The target is a glyoxalase-like domain-containing protein from Actinomycetes. Its binding site spans two helices, along with neighbouring loops and short stretches of strand.

Target sequence: MTFAVDPEASARWWGEVLNVPVNLDVDGDSVYAWVMVAGVEYGWHQADDERNPRGRSPVVYWAVDDLDAARKHLLDAGAVHHRGPLQVAPSRRICQLIDPFGTCVGLEGP

Starting nanobody sequence: QVQLQESGGGLVQAGGSLRLSCAASGSSVSDNVITWYRQAPGKQREWVATMNKAGKPIYASSVEGRFTLSRDNAKNTVYLQMNSLKPEDTAVYYCNLRTDYRSYWGQGTQVTVSS

Computed backbone of the complex, before any changes:
Amino acid sequence: MTFAVDPEASARWWGEVLNVPVNLDVDGDSVYAWVMVAGVEYGWHQADDERNPRGRSPVVYWAVDDLDAARKHLLDAGAVHHRGPLQVAPSRRICQLIDPFGTCVGLEGP
Amino acid sequence: QVQLQESGGGLVQAGGSLRLSCAASGSSVSDNVITWYRQAPGKQREWVATMNKAGKPIYASSVEGRFTLSRDNAKNTVYLQMNSLKPEDTAVYYCNLRTDYRSYWGQGTQVTVSS
């Protein structure tokens, strides 16, 4: 789960990139948006400065079959390079990108 | 050096239309990702729409069906056609160009929608 200023906007962009439907749950002032990717829920919860500040969240890493192809796909959709690629094992690399909402995302794969 | 110039903002009555322009120099709009953001007074900057490198638009739900992205490669310009405008669309609209490594911002153009 990632804290975002606008969870629905984040989920909508990622839903298009991942080609999956967006889901939304509104509970009073709280918004939670999510997508399902291969049976795994990836979600965004509304950040605020008092309870759920953005900027200190863990980086989520996606396992991919081809790091260069996945990285290019995200860049072509509007993410920006942050770090890497970096070889961390003989057939395993990592990199990080910043999505259009300022959230850092990681990729891991060959 | 990449520079972006927004234009086309102004005052319009609710239900009206405006077309914003983002003219780029120093890089091609057709080779990069163009995003429109907006910021209303007292609020955080809000994503509006993105045109990916293939020219496919993605819109925020609040504007889908009312706003349309297009581009004119000969003029190196991206347009945001804004129809059925509402007072909540009042904001400074910013054009953003993303290369793989950097993003570039225009100065913004004010849109004010009166009721």

All structures and binding outcomes described here came from a predictive model, not from measurement. Residues are numbered sequentially along each chain, without an antibody numbering scheme.

In the starting complex, the nanobody's framework supplied much of the interface: W47 lay against target A9, W13 and F101, Y37 hydrogen-bonded to the backbone of target P100, and E64 paired with target R12. CDR1 covered target D76 to G78, CDR2 reached target E16 and D76, and CDR3 ran alongside target G78 to H81. Each round made changes to the template, meaning the best design so far, initially this nanobody.

Round 1 combined K56M, I58R and Y101T, which were predicted to impair binding severely. In the template, K56 formed a salt bridge with target E16, I58 rested against the same glutamate, and Y101 lay against target H81. Methionine cannot supply the charge, nor threonine the ring. The variant could not be placed reliably on the target, so here, as in all such cases, explanations are inferences from the template's contacts.

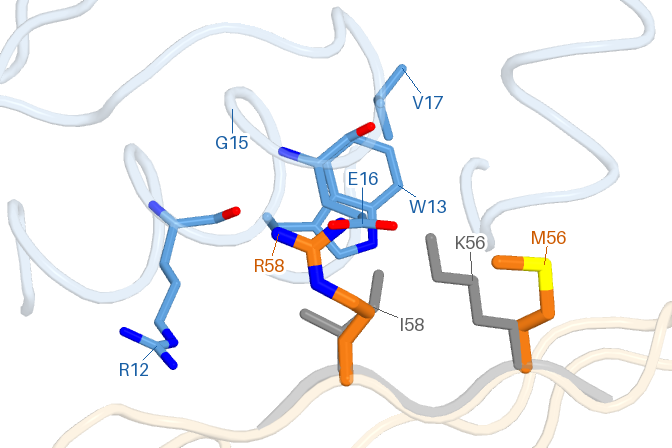
I58R and K56M on the template's pose near target R12, W13 and E16, with old side chains gray, new ones orange and target residues blue. Each close-up shows one of several predicted models, with close polar atoms joined by dashes; the text goes by what most predictions agree on, which may be fewer bonds.

In round 2, N52Y, K56S and R98H were predicted to impair binding greatly, leaving no dependable pose. Serine gave up the charge facing target E16, and histidine was probably too short to reproduce binder R98's hydrogen bond to the target G78 backbone. Tyrosine also added bulk where N52 had only grazed target D76 and A77.

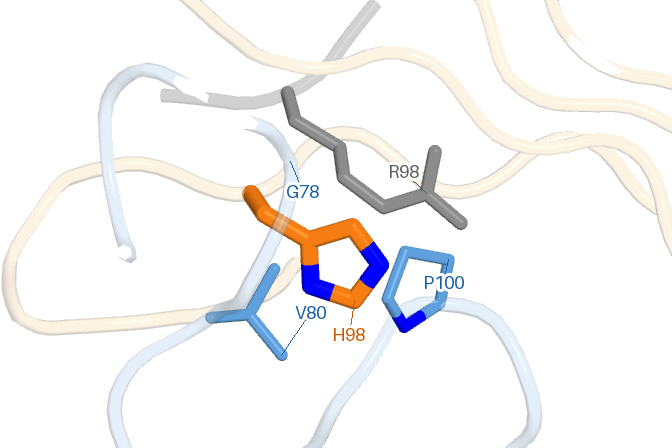
R98H beside target G78, V80 and P100.

Round 3 paired K53M with I58Y and was predicted to impair binding sharply. Binder K53 had met target D76 through packing, a backbone hydrogen bond and a salt bridge. Methionine could in principle keep all but the last, while tyrosine may have crowded target E16. The variant's own contacts remained uncertain.

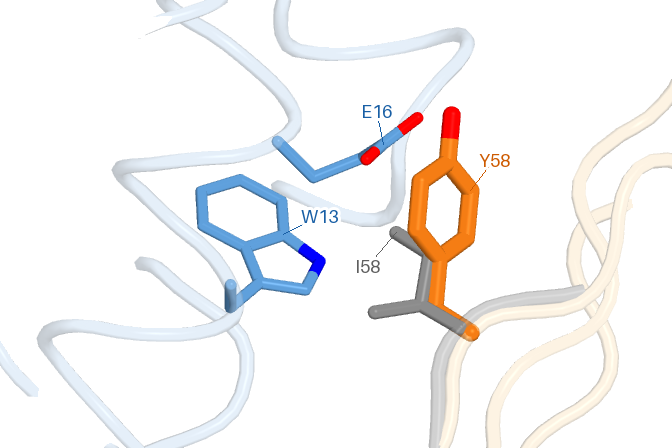
I58Y on the template's pose, near target W13 and E16.

N52D, K56D and I58V followed in round 4 and were predicted to impair binding heavily. No convincing complex emerged. The changes put carboxylates near target D76 and E16, in the latter case replacing an attractive lysine, so charge repulsion was a plausible cause.

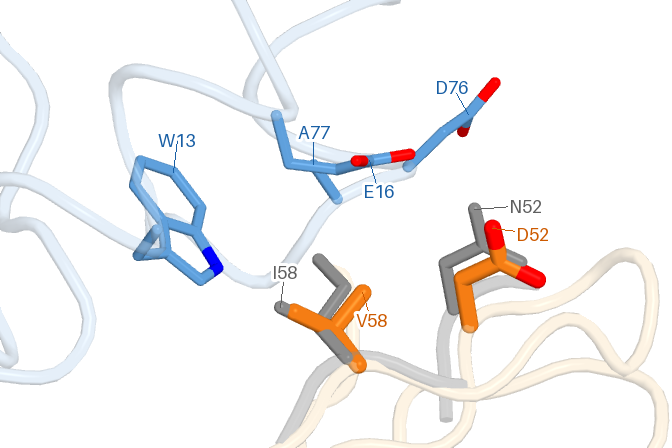
I58V and N52D on the template's pose, with target W13, E16, D76 and A77.

Round 5 changed CDR3 with R98M and D100E, a pair predicted to impair binding severely. Methionine lacks the donors with which binder R98 had bonded to the target G78 backbone. Glutamate kept the charge of binder D100 but lengthened a side chain already touching target L75. With the pose unresolved, neither effect could be confirmed.

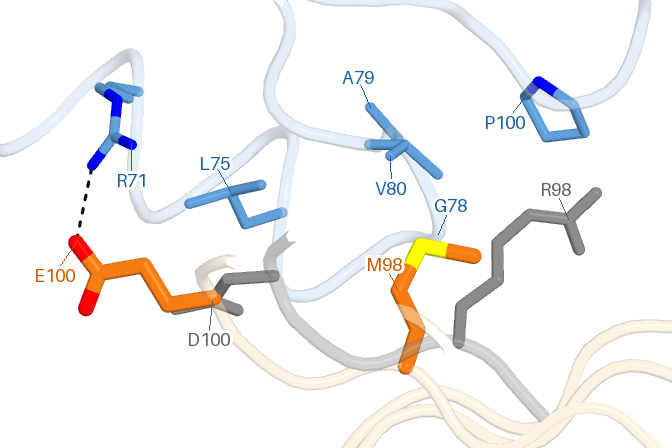
R98M and D100E among target R71, L75, G78, V80 and P100.

The changes in round 6, K53S, D100N and Y101P, were predicted to impair binding greatly, and the nanobody's placement became uncertain. Serine removed the charge paired with target D76. Proline removed the aromatic ring against target H81 and may have distorted the adjacent backbone hydrogen bond from binder position 100 to that histidine.

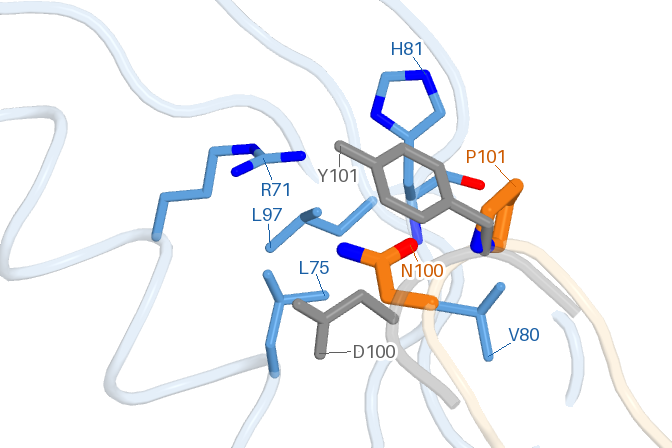
D100N and Y101P on the template's pose, near target R71, L75 and H81.

Round 7 brought I58R together with D100M and was predicted to impair binding drastically. An arginine near target E16 might look attractive, but target R12 and binder K56 already placed positive charge nearby. Methionine may also have fitted poorly against target L75. No reliable structure distinguished these possibilities.

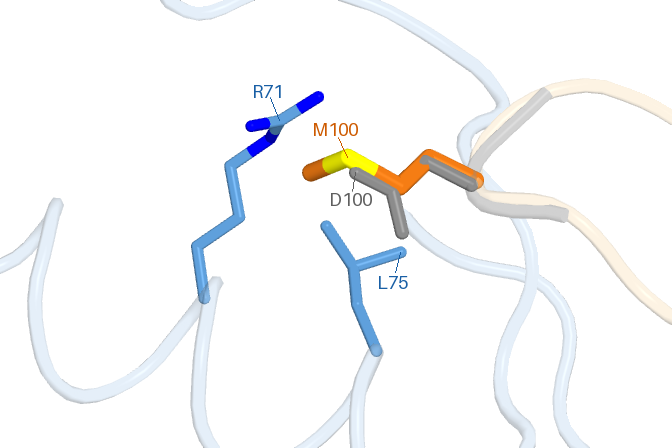
D100M on the template's pose, beside target R71 and L75.

In round 8, D100Y and R102K were predicted to impair binding severely, with no settled pose. Binder R102 had scarcely reached target V80, whereas binder D100 sat against target L75 and bonded to the target H81 backbone. A bulky ring there was the likelier problem, although it was not tested alone.

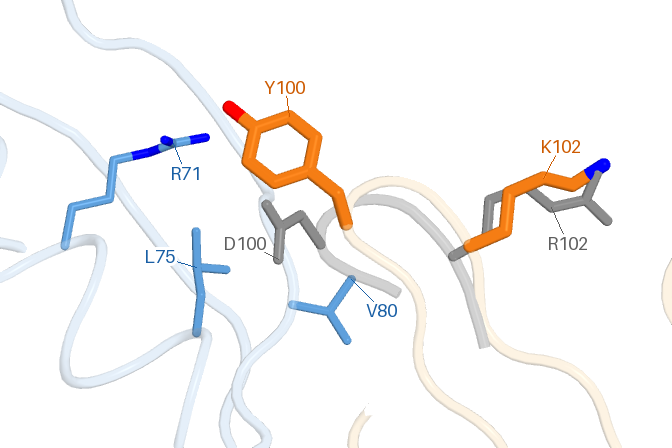
D100Y and R102K on the template's pose, with target R71, L75 and V80.

Round 9 introduced T50I and T99G, which were predicted to improve binding. Binder T50 had only brushed target A77, but isoleucine packed against target W13 and P100, a nonpolar surface suited to a hydrocarbon side chain. Glycine, like the threonine it replaced, made little contact, though it may have let CDR3 settle differently. Elsewhere, Y101 gained a hydrogen bond to target R71 and K56 gained packing against target E16, while S61 and R98 lost packing against target R12 and G78, respectively. Both changes entered the template.

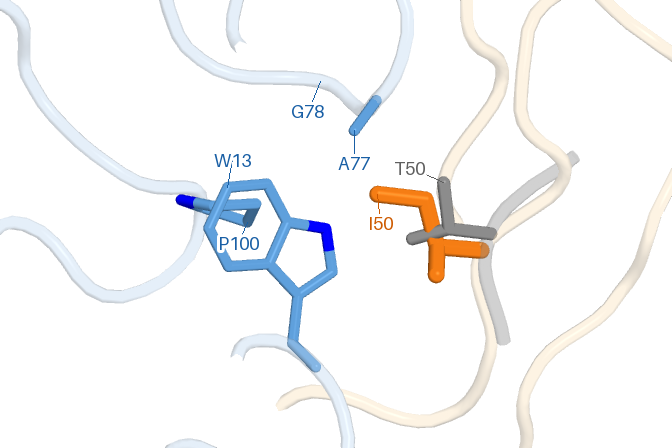
T50I among target W13, A77, G78 and P100.

K53R and K56P, in round 10, were predicted to impair binding greatly. Arginine preserved the positive charge beside target D76, though in a different shape. Proline could not maintain the salt bridge to target E16 and would also restrict the CDR2 backbone, which may explain why no trustworthy pose was found.

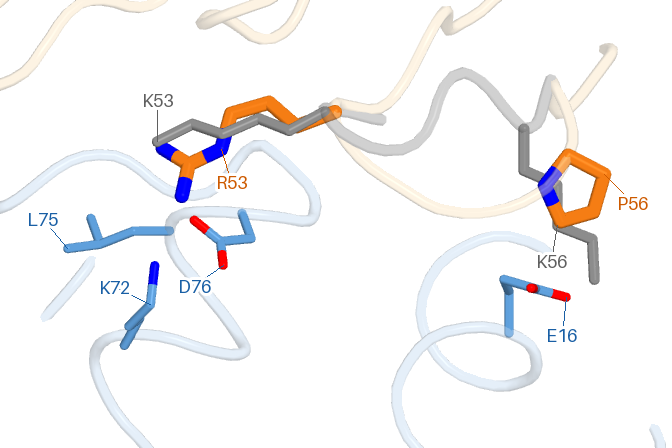
K53R and K56P on the template's pose, near target E16, K72 and D76.

Round 11 combined V33P, R98A and S103R and was predicted to improve binding. Proline kept valine's contacts with target D76, A77 and G78. Alanine packed against target G78 but gave up R98's hydrogen bond there and its contacts with target V80 and P100. Meanwhile R103, replacing a serine with no steady contact, bonded to the backbones of target G78 and D99 and lay against V80. The arginine's job thus appeared to have moved to another position, from which its several donors could reach more of the target backbone.

Binder N52 and I58 also gained packing against target A77 and R12, respectively, although I50 lost contact with target P100 and K53 came near the like charge of target K72. All three changes were carried forward.

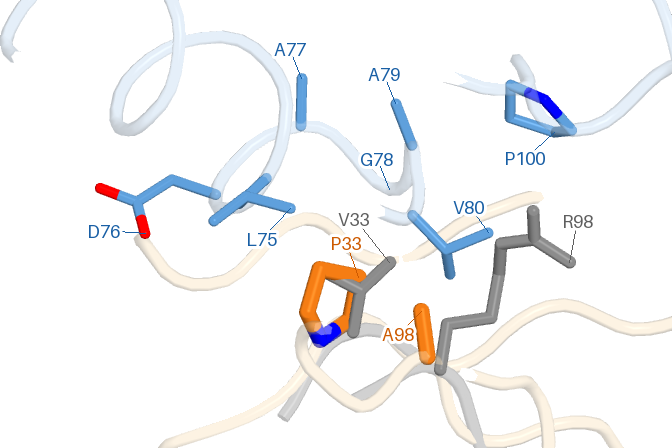
V33P and R98A beside target D76, A77, G78, V80 and P100.

In round 12, P33W, K53M and I58F were predicted to impair binding severely and gave no credible pose. Tryptophan was probably too large for the place proline occupied against target D76 to G78. Methionine removed the charge facing target D76, and phenylalanine enlarged a residue already in contact with target R12, W13 and E16.

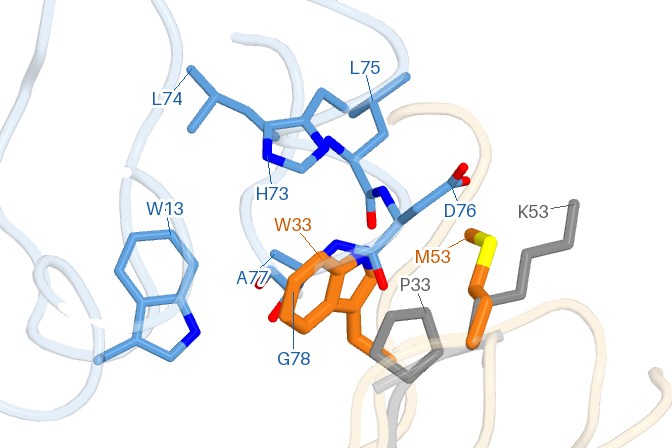
P33W and K53M on the template's pose, near target W13 and H73 to G78.

Round 13 made P33V, G99D and R103S, together predicted to impair binding greatly. The complex was left undefined. Valine had been accommodated at binder position 33 before, but restoring S103 alongside A98 left neither position with an arginine for the target G78 backbone. Aspartate also replaced a flexible glycine near target A79 and V80, a second possible cost.

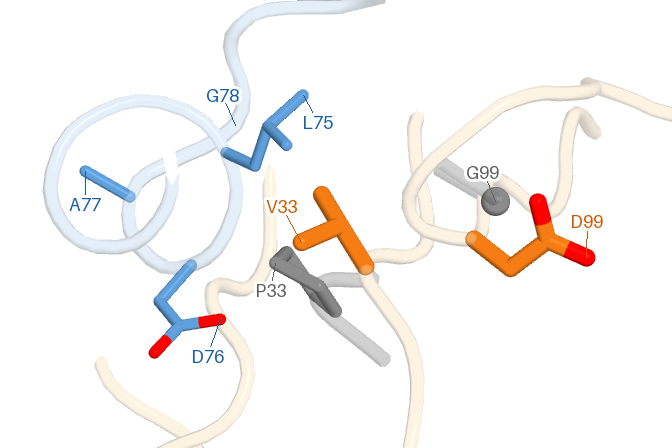
P33V and G99D with target L75, D76, A77 and G78.

Y59W and Y101F, the changes of round 14, were predicted to impair binding. Binder position 59 bonded to target R12 through its backbone, and tryptophan preserved that bond. Phenylalanine still rested against target H81 but, lacking tyrosine's hydroxyl, lost the hydrogen bond to target R71. That loss was the most evident explanation, though a cost from tryptophan could not be excluded.

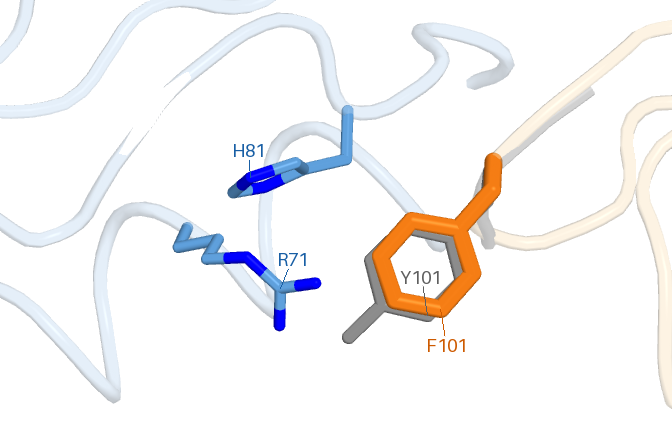
Y101F beside target R71 and H81.

Round 15 tried I50M, A98V and R103K, which were predicted to impair binding sharply, leaving the pose in doubt. Lysine retains arginine's charge, but its single amino group is less able to span the backbones of target G78 and D99. Valine added bulk against target G78, and methionine put a more flexible chain beside target W13.

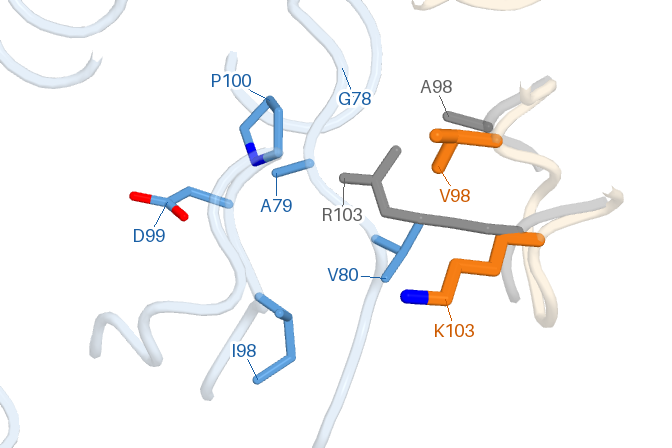
R103K and A98V on the template's pose, near target G78, V80 and D99.

In round 16, I50T, P57V and I58T were predicted to improve binding. The restored T50 still touched target W13, so that contact did not require isoleucine. T58 kept I58's packing against target R12 but not against W13 or E16, and binder position 57 made no lasting contact before or after. Binder S61 regained packing against target R12, while N52 lost its contact with target A77 and K53 lost its salt bridge to target D76. These contacts did not readily explain the gain; replacing proline may have relaxed CDR2. This variant became the template.

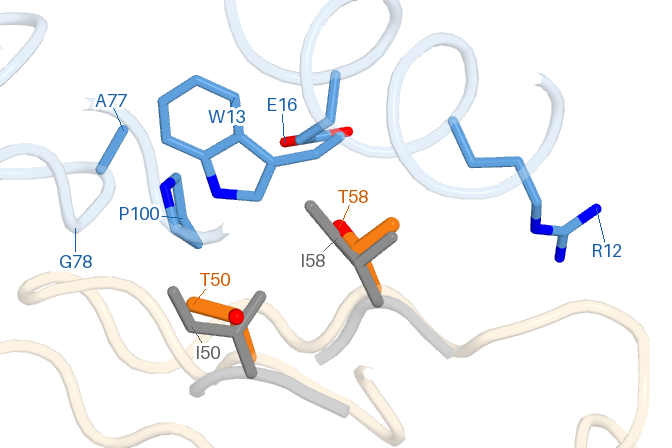
I58T and I50T among target R12, W13, E16 and P100.

Round 17 combined P33I, T50N and R102K and was predicted to impair binding heavily, with no clear placement on the target. Isoleucine is larger than either the valine or the proline that had fitted against target D76 to G78. Asparagine lacks the methyl groups that threonine and isoleucine had offered target W13. Binder R102 had little contact to lose.

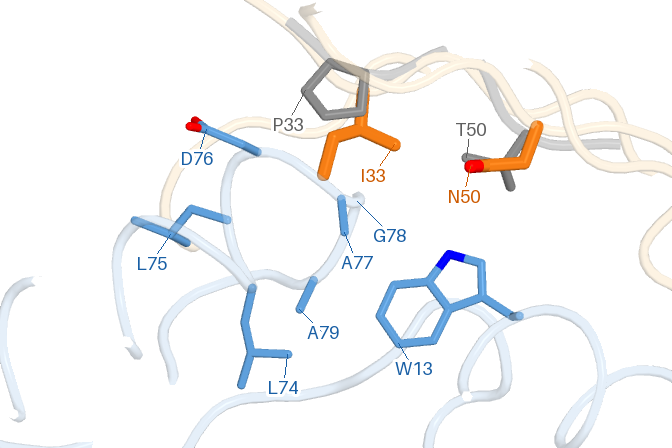
P33I and T50N on the template's pose, near target W13 and L74 to A79.

T58S and Y101W came in round 18 and were predicted to impair binding. Serine touched target E16 instead of R12. Tryptophan kept the packing against target H81 but lost the hydrogen bond to target R71, as phenylalanine had, again suggesting that an aromatic ring alone did not replace tyrosine.

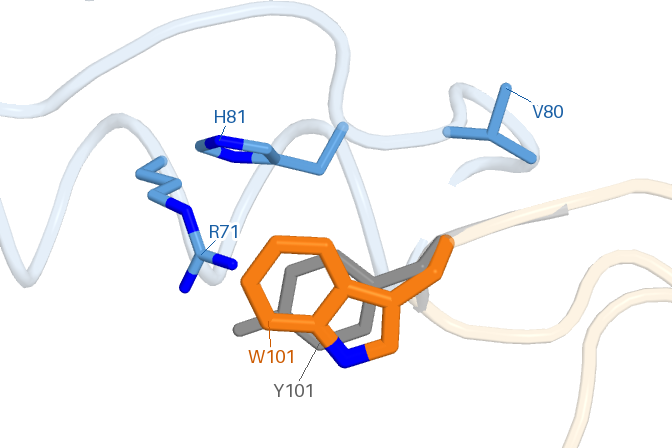
Y101W beside target R71, V80 and H81.

Round 19 introduced A98I, Y101R and R103K, which were predicted to impair binding severely. No reliable pose resulted. Isoleucine may have crowded target G78, arginine brought a like charge toward target R71, and lysine probably could not reproduce the backbone bonds made by binder R103.

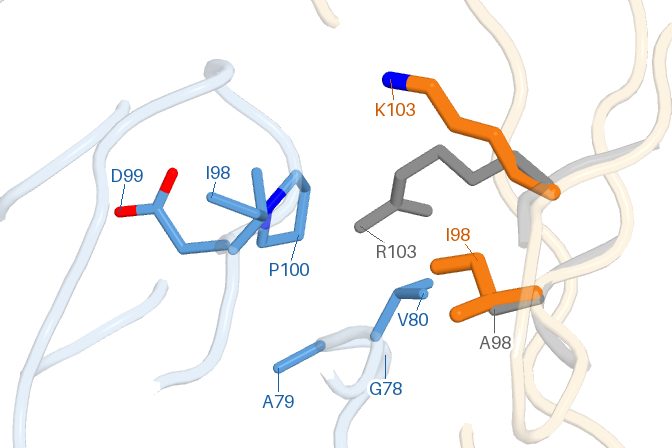
R103K and A98I on the template's pose, with target G78, V80, D99 and P100.

The best design overall was the template from round 16. It carried V33P, P57V, I58T, R98A, T99G and S103R, which together were predicted to improve binding greatly over the starting nanobody, and its interface was modelled with confidence.

Final sequence: QVQLQESGGGLVQAGGSLRLSCAASGSSVSDNPITWYRQAPGKQREWVATMNKAGKVTYASSVEGRFTLSRDNAKNTVYLQMNSLKPEDTAVYYCNLAGDYRRYWGQGTQVTVSS

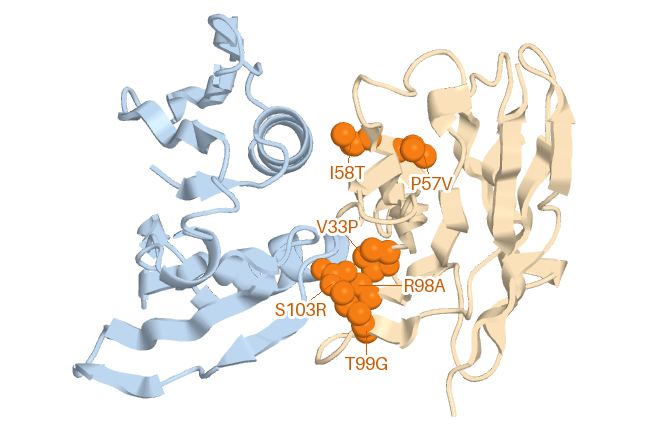
The whole final complex, with the target pale blue, the binder pale orange and side chains that differ from the start as orange spheres.

Against this target, the predictions favored a binder that hydrogen-bonded to exposed backbone. An arginine at binder position 103 reached target G78 and D99, accompanied by small residues at 98 and 99, while binder D100 paired its backbone with target H81. Tyrosine suited position 101, offering a ring to target H81 and a hydroxyl to target R71. Compact side chains at binder positions 33, 50 and 58 fitted against target D76 to G78, W13 and R12, respectively. Binder K56 supplied a positive charge for target E16, and K53 lay against target D76, though its salt bridge was dispensable. Framework residues Y37, W47, S61 and E64 completed the main contacts but were never varied.

The predictions disfavored bulky residues at binder positions 33 and 58, acidic residues at 52 and 56, replacement of K53, K56, D100 or Y101, and designs with no arginine at either 98 or 103, even when lysine preserved the charge. Because every round combined changes, each of these preferences remains an inference from groups of substitutions.